Substitutions in an antibody Fv against a Morganellaceae helix-turn-helix protein

The target was a helix-turn-helix domain-containing protein from Morganellaceae: MSVTPLGRLLRNIRKSTHELLKDMASALDISVAQLSAIELGKRGMSPDVAEKLLAAYDVPVNREQLSILIDSSQQVYKEDFKDATEKQRDAFVLFARKYKELPETELNTILEKLQK

The starting binder was an antibody Fv: VH: EVQLVESGGGLVQPGGSLRLSCAASGLILRDNFMRWVRQAPGKGLEWVSLILSEGSIYYADSVKGRFIISRHNSKNILYLQMNSLRAEDTAVYFCARVEQLLVIDVWGQGTAVTVSA VL: DIQLTQSPSFLSASVGDRVTITCRASQGIVRRLAWYQQKPGRAPKLLIYAASTLYSGVPSRFSGSGSGTVFTLTISSLQPEDFATYYCQQNYNLAGTFGQGTKLEIK

Computed backbone of the complex, before any changes:
């Protein structure tokens, strides 16, 4: 199991601060085992740990970017369709089934539209 | 400008209770980490409690089980409920904002609590 | 728990002097140390964080150094407004423990 995008962020922060895994675990008030599991995508980063990270470190992403990074570092993403329209549900499901087939250029276009 | 204003201090007997308030302006409490820190007369600074933006709470061992930190997000007021007070709880109590790197960048002026018979 | 011990506890000095205050941690805390200044009857003020970074608006005569377990605060040329009590605080964990303080008085 390889280090996730979130895990690379955390390791880069530790490199820039000259800290060990145990130092970051202490700052986040979690065990070393839990921090290691988060980095490998075996465990999600809870909202309280994300807030501790933002408070304890000069993190090079904002809160929204961190939230996206946390979700995209998991193997599984679940969407609750509560209050979604039929068109919204159809668009989501279609994208979820097709996104691995899209060329990089089309993915970039979609990301630009969603991020404006 | 961020300002923190403590109130509710006073004289109380051992075993009594008191609630301190900290009115915040220029910041939103639910978006910030907040602390209570105290200072006994002629003594140094001692941490009391911490509340995270998402609501997790931590206490110093000396007050755990007796003190309760809380906040009212719509009023933007932080509270410290102090129960079973002891003489050693006599101190000035400061409300404080915790910023990046867990430093305290904003302090209130404090409110004095005296616990004596 | 992380204990911080400041030395000296009390210091008498003259305007213009160079003074140094030491904070020793009971365990390694990397560079996660802050320094505060407190005048009598007043709230503390942040001077330095991350061991050596000067907080905005703090005069350049203040400097900090150290890592691991030993840290220093230096005032290069003492001014009348610098007579105060100085505290170190560890920011390594959520407890945020303080040193016992160093009182700096006019000689």
């Amino acid at each position: 199991m390889s280090v996730t995008p979130l895990g690379r962020l955390l390791r880069n922060i530790r490199k820039s601060t000259h800290e060990l895994l145990k130092d970051m675990a202490s700052a986040l008030d979690i065990s070393v085992a839990q921090l290691s599991a988060i980095e490998l995508g075996k465990r999600g980063m809870s909202p309280d740990v994300a807030e501790k990270l933002l408070a304890a470190y000069d993190v090079p992403v904002n809160r929204e970017q961190l939230s996206i990074l946390i979700d995209s570092s998991q193997q599984v993403y679940k969407e609750d369709f509560k209050d979604a329209t039929e068109k919204q549900r159809d668009a989501f499901v279609l994208f979820a089934r097709k996104y691995k087939e899209l060329p990089e250029t089309e993915l970039n276009t979609i990301l630009e539209k969603l991020q404006k | 400008e961020v300002q923190l204003v403590e109130s509710g201090g006073g004289l109380v007997q051992p075993g009594g209770s008191l609630r301190l308030s900290c009115a915040a302006s220029g910041l939103i409490l639910r978006d910030n980490f907040m602390r209570w820190v105290r200072q006994a007369p002629g003594k140094g600074l001692e941490w009391v409690s911490l509340i995270l933006s998402e609501g997790s709470i931590y206490y110093a061992d000396s007050v755990k089980g007796r003190f309760i930190i809380s906040r009212h997000n719509s009023k933007n007021i932080l509270y410290l409920q102090m129960n079973s007070l002891r003489a050693e709880d006599t101190a000035v109590y400061f409300c404080a904002r915790v910023e990046q790197l867990l430093v305290i960048d904003v302090w209130g002026q404090g409110t004095a609590v005296t616990v004596s018979a | 728990d992380i204990q911080l011990t400041q030395s000296p506890s009390f210091l008498s000095a003259s305007v213009g002097d160079r003074v140094t205050i030491t904070c020793r941690a009971s365990q390694g805390i990397v560079r996660r140390l802050a320094w505060y200044q407190q005048k009598p009857g007043r709230a503390p003020k942040l001077l330095i964080y991350a061991a050596s970074t000067l907080y905005s608006g703090v005069p350049s005569r203040f400097s900090g150094s150290g890592s691991g377990t030993v840290f220093t605060l230096t005032i290069s040329s003492l001014q009348p407004e610098d007579f105060a009590t100085y505290y170190c605080q560890q920011n390594y964990n959520l407890a945020g423990t303080f040193g016992q303080g160093t009182k700096l008085e006019i000689k």

Binder residues carry H: or L: for the heavy or light chain, target residues have no prefix, and numbering is sequential along each chain. All structures were computed, and every verdict on binding came from a prediction rather than a measurement.

The site was largely helical, with the small residues A55 and A56 amid many charged ones, including E19, D23, D29, D48, E51, K52 and D58. In the starting model, CDR-H3 hydrogen-bonded to the backbone of A55, CDR-H1 and CDR-H2 lay against E51 and K52, and the light chain reached E19, D23 and S26.

The first candidate, H:S53T/H:L102A/L:R32Y/L:Y92N, ranked far lower than the start. It gave up the side chains that hydrogen-bonded to E51 and D23, packed against A55 and A56, and formed a salt bridge with E19. No reliable model of the new complex emerged, and no single substitution could be blamed.

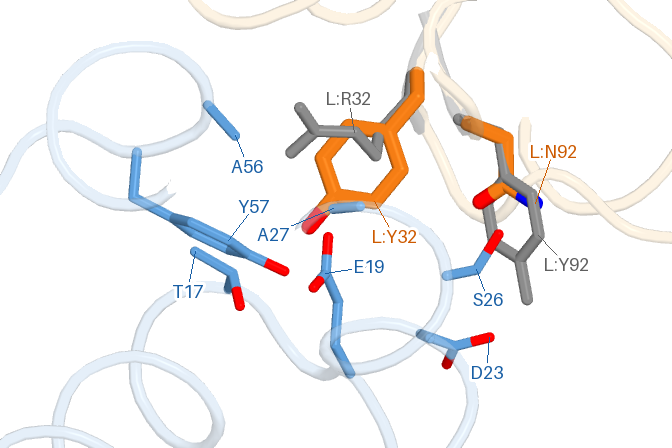
L:R32Y/L:Y92N is overlaid on the earlier pose near E19, D23 and S26, with old side chains gray, new ones orange and target residues blue. Here and below, any dashes link polar atoms that lie close in one sampled model; a bond that most other predictions lack is treated as absent in the text.

H:E54K/H:Q100V/L:R32W/L:L94K was predicted to bind much more weakly, and its placement was uncertain. Lysine might have relieved repulsion between H:E54 and D48, but tryptophan could not replace the charge that paired L:R32 with E19.

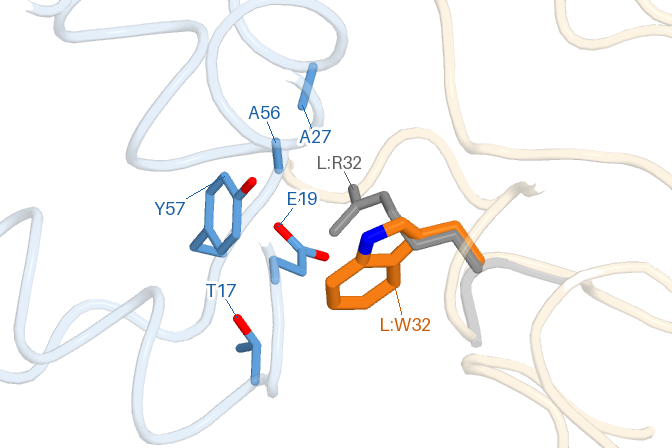
L:R32W is superimposed on the earlier pose beside E19, A56 and Y57.

H:E99R/L:V30G/L:L94I/L:A95S brought a large predicted loss. H:E99 and L:A95 had made little or no contact, whereas L:V30 had rested against E19 and L:L94 against D29 and K52. Disturbed packing was a possible cause, but there was no trustworthy pose to confirm it.

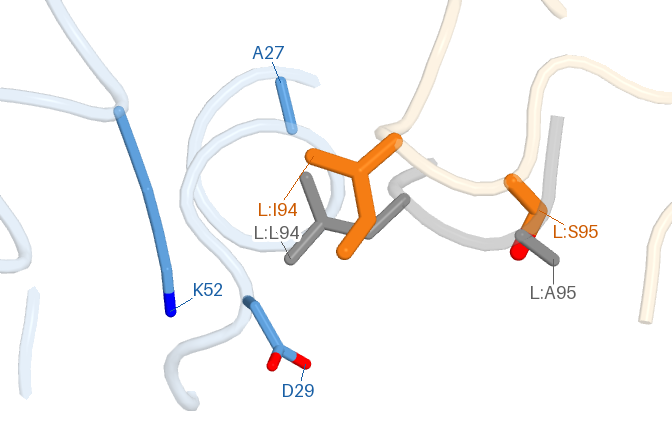
L:L94I/L:A95S appears with A27, D29 and K52.

The candidate H:F33Y/H:L52I/L:Y92D/L:L94I was far inferior by the score. Three conservative substitutions reshaped side chains that all touched K52, while the fourth put a negative charge where tyrosine had bonded to acidic D23. Either effect could explain why the model found no settled arrangement.

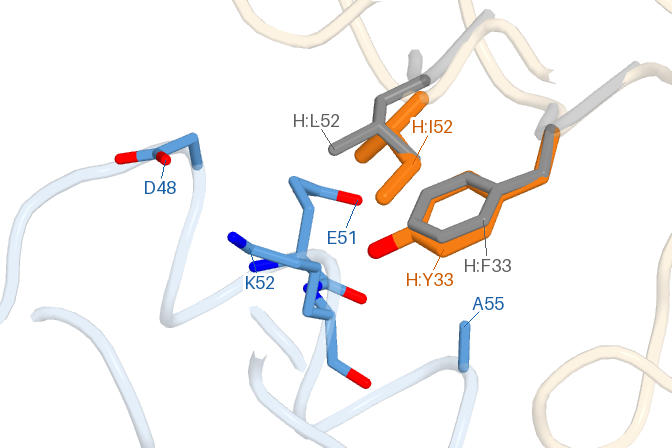
H:F33Y/H:L52I is set on the earlier pose with E51, K52 and A55.

H:S56E alone was predicted to be severely damaging. Serine had only grazed D48, so there was little contact to lose. Although the variant could not be placed reliably, the longer, negative glutamate was probably repelled by that aspartate.

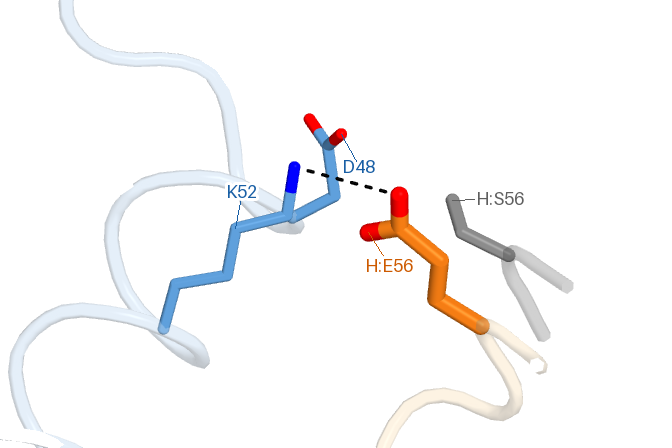
H:S56E is shown near D48 and K52.

H:F33R/H:E99F/H:L101Y/L:Y92L ranked far lower. It removed the ring covering E51, K52 and A55, enlarged the residue beside Y57, and gave up a hydrogen-bonding group at D23. The new contacts could not be established.

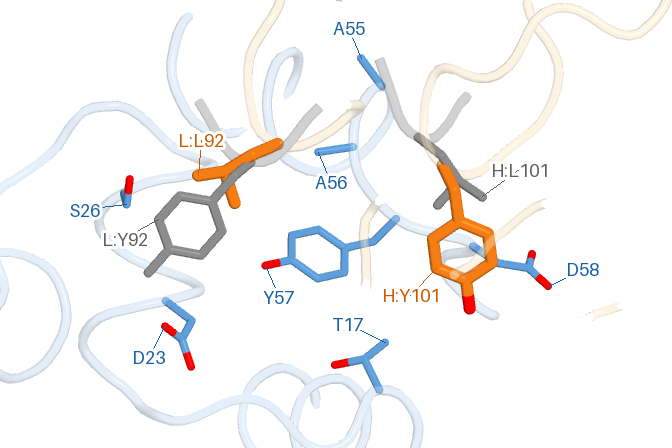
H:L101Y/L:Y92L appears with D23, S26, A55 and Y57.

A large predicted loss followed H:E54T/H:L102D/L:Y92K/L:N93F. No dependable pose was found, but aspartate plausibly suited the methyl groups of A55 and A56 poorly, since burying a charge is costly. Offering D23 a lysine in place of tyrosine did not rescue the combination.

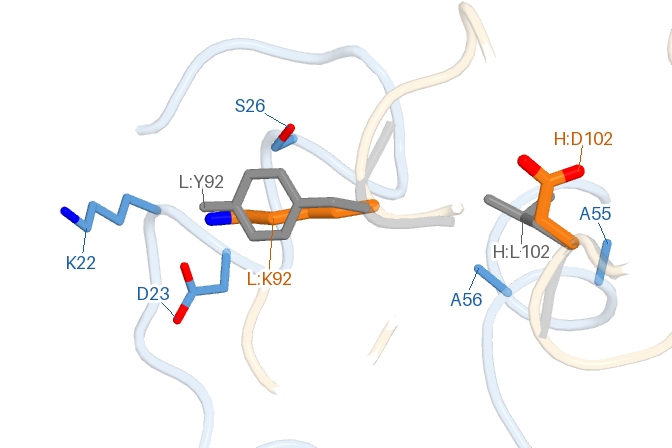
H:L102D/L:Y92K is overlaid on the earlier pose near D23, S26, A55 and A56.

With L:Y92S alone, the Fv was predicted to bind far more weakly. Tyrosine had hydrogen-bonded to D23 and packed against D23 and S26, while the serine variant had no well-defined position. Serine also has a hydroxyl, so the reach and surface of the ring seemed to matter.

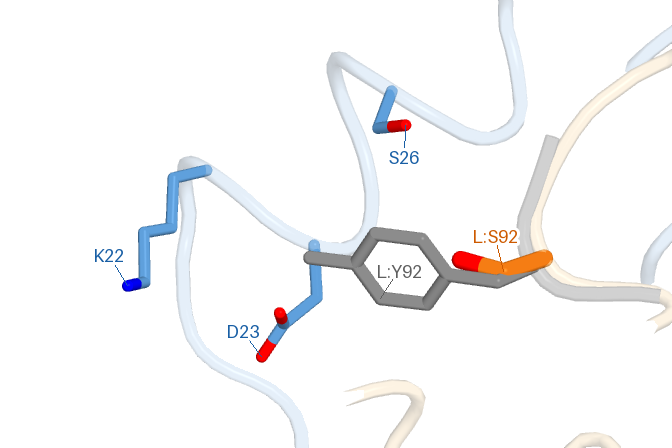
L:Y92S is drawn with K22, D23 and S26.

H:E54F/H:Q100D/L:R32I/L:Y92Q was greatly inferior by the score. Its geometry remained unresolved, but it had several likely liabilities: an acid introduced beside D58, no arginine for E19, and no tyrosine for D23.

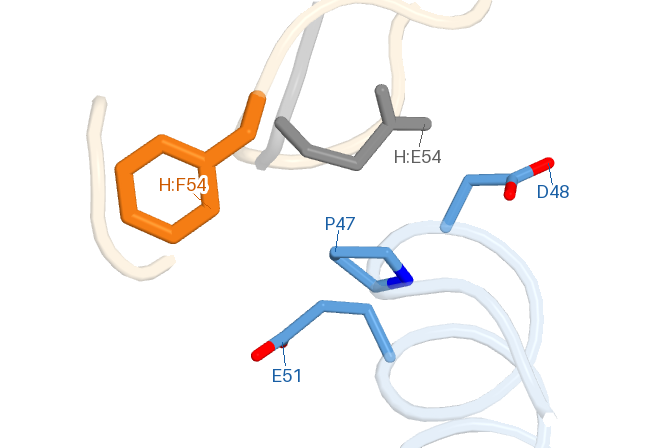
H:E54F is placed on the earlier pose beside P47, D48 and E51.

L:L94K by itself was predicted to be highly damaging. Leucine had lain against both D29 and K52. A lysine might attract the first but repel the second, and is harder to shield from water, though the model was too uncertain to show this.

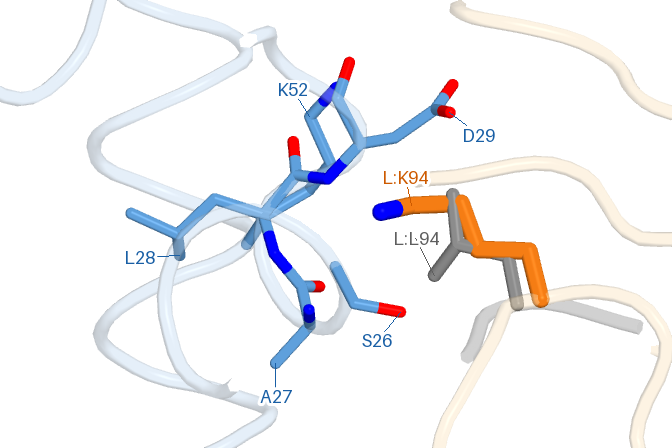
L:L94K is superimposed on the earlier pose near D29 and K52.

H:L102W ranked higher than the start. Tryptophan kept leucine's backbone hydrogen bond with A55 and its packing against A55 and A56. It also reached K52 and hydrogen-bonded to the backbone of A27, so the broad indole and its NH group probably accounted for the predicted gain. This candidate became the best design so far and the basis for the next.

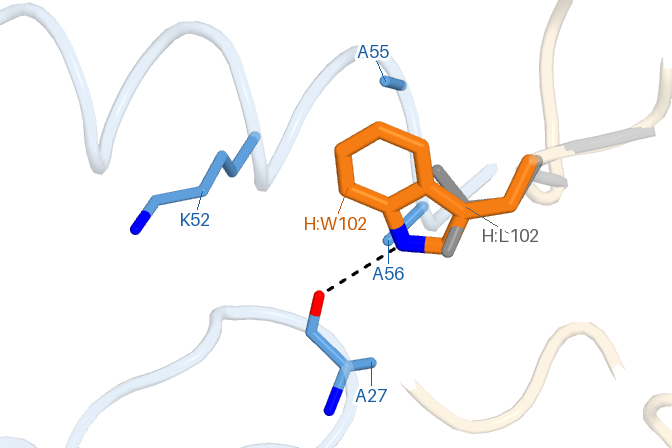
H:L102W is shown among A27, K52, A55 and A56.

Adding L:V30G/L:Y92A produced a large predicted loss. In the best design so far, L:V30 touched E19 and D23, while L:Y92 engaged D23 and S26 and made backbone hydrogen bonds to S26 and A27. Trimming both side chains presumably stripped that patch of its packing, and no convincing complex was obtained.

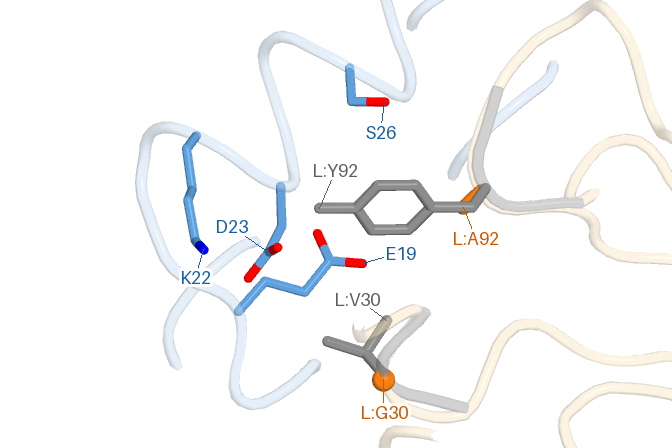
L:V30G/L:Y92A appears with E19, D23 and S26.

L:V30Y/L:L94D ranked far below the best design so far. A bulky ring replaced the valine beside E19 and D23, and an acid replaced the leucine beside D29 and K52. The new contacts were unknown, but the earlier lysine result fitted the idea that L:94 accommodated charge poorly.

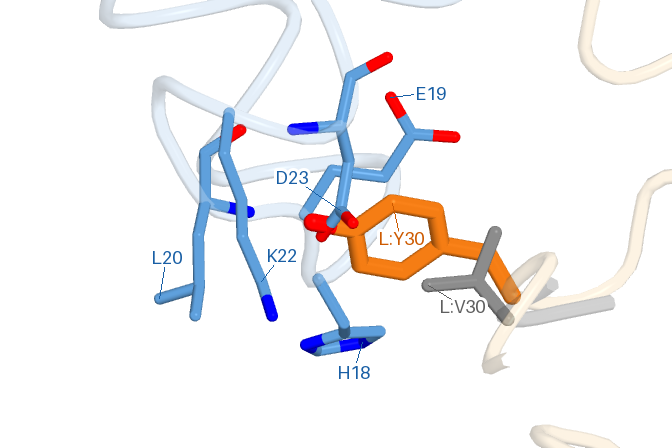
L:V30Y is overlaid on the earlier pose near E19, K22 and D23.

H:S56Q/L:Y92F was predicted to bind much more weakly. Phenylalanine still lay against D23 and S26, but the hydrogen bonds made at this position were gone. Glutamine packed against D48 and E51, and nearby contacts shifted: H:E54 approached the like-charged E51, H:F33 left E51, and L:L94 left K52. Either the missing hydroxyl or the larger residue at H:56 could have been responsible.

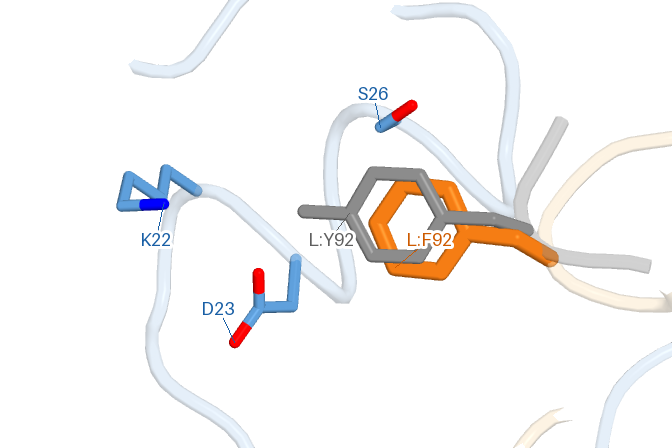
L:Y92F is shown beside K22, D23 and S26.

H:E99Q/H:L101N was superior by the score. Glutamine, like the glutamate before it, only brushed A55. Asparagine kept the backbone bond with A55 but lost leucine's packing against Y57, which now hydrogen-bonded to L:R32. That bond may have helped, as may removing a negative charge near an acidic site, but the substitutions were not tested separately. Both were carried forward alongside H:L102W.

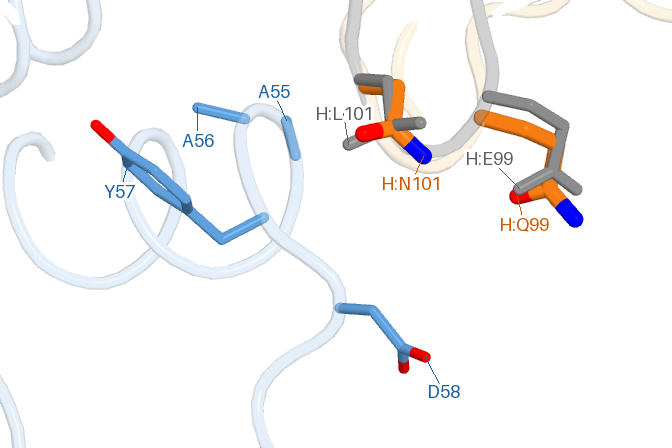
H:E99Q/H:L101N is drawn with A55, Y57 and D58.

H:G55S/H:Y58H/H:W102L/L:L94I was predicted to be advantageous and became the best design so far. H:H58 hydrogen-bonded to D48 where tyrosine had bonded to K52, and H:S55 made glancing contact with P47 and D48. The return to leucine at H:102 surrendered tryptophan's extra contacts, and L:I94 kept K52 but not D29. Elsewhere, H:F33 moved from E51 to L54, H:L52 gained E51 and A55, H:S53 lost its hydrogen bond to E51, and H:E54 stopped packing against D48.

The predicted gain may have come from this resettling along the helix, and it did not show that leucine surpassed tryptophan. L:L94I had also appeared in two candidates that ranked far lower, a reminder that a group's result says little about each member.

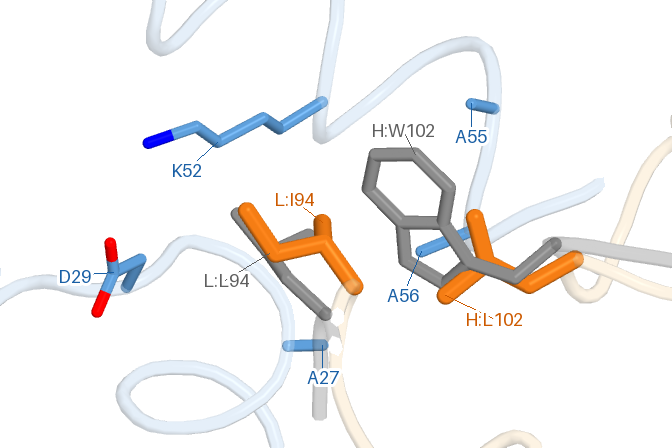
H:W102L/L:L94I appears with A27, D29, K52, A55 and A56.

On that background, H:L52R ranked far lower. Leucine had packed against E51, K52 and A55, whereas arginine paired with E19 and touched S26 and A27 in a different binding pose. The long, charged side chain probably did not fit the original arrangement, and a new salt bridge did not compensate.

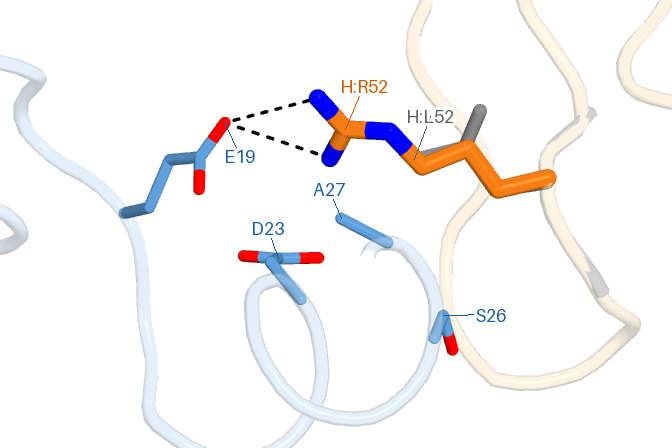
H:L52R is shown near E19, S26 and A27, with the old binder laid onto the new pose.

H:F33I gave a large predicted loss. Phenylalanine had touched both L54 and A55, but isoleucine reached only A55. Hydrophobic character alone was apparently insufficient without the length and flat face of the ring.

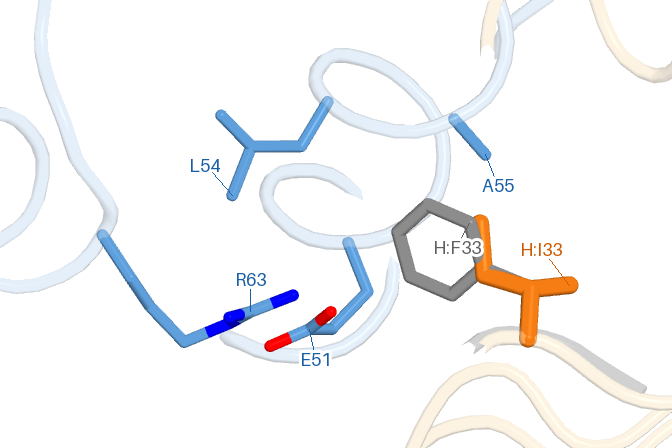
H:F33I is drawn with E51, L54 and A55.

The best design overall carried H:G55S/H:Y58H/H:E99Q/H:L101N/L:L94I, ranked far higher than the start, and had a confidently modelled interface. Its sequence was: VH: EVQLVESGGGLVQPGGSLRLSCAASGLILRDNFMRWVRQAPGKGLEWVSLILSESSIHYADSVKGRFIISRHNSKNILYLQMNSLRAEDTAVYFCARVQQNLVIDVWGQGTAVTVSA VL: DIQLTQSPSFLSASVGDRVTITCRASQGIVRRLAWYQQKPGRAPKLLIYAASTLYSGVPSRFSGSGSGTVFTLTISSLQPEDFATYYCQQNYNIAGTFGQGTKLEIK

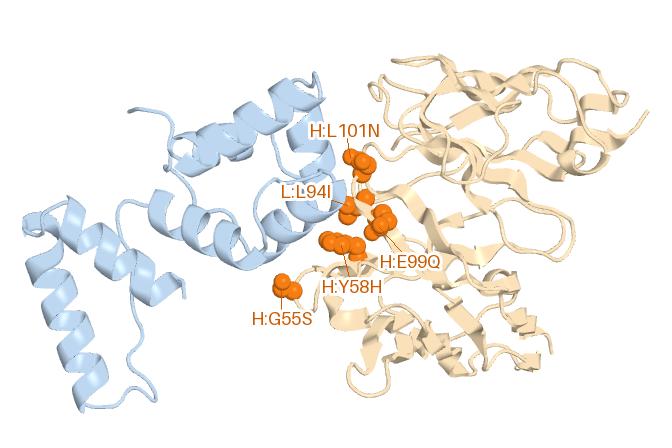
The whole final complex is shown with the target pale blue, the binder pale orange and side chains that differ from the start as orange spheres.

Against this target, the predictions favored a nonpolar center around A55: an aromatic ring at H:33, leucine at H:52, and leucine or tryptophan at H:102. Backbone hydrogen bonds from H:101 and H:102 to A55 persisted through every improvement, even as those side chains changed. On the light chain, they favored tyrosine at L:92 for D23 and S26, and a branched, uncharged residue at L:94 against K52. Every improved design also kept L:R32 and L:V30 at E19, although neither was substituted alone.

At the rim, the favored design used neutral polar residues, with H:S56 and H:H58 hydrogen-bonding to D48 and amides at H:99 and H:101. The clearest things to avoid, each predicted to be damaging by itself, were an acid at H:56, a long positive side chain at H:52 or L:94, and loss of the ring at H:33 or L:92. Despite the site's many acids, the predictions favored close packing and well-placed hydrogen bonds over added lysines and arginines.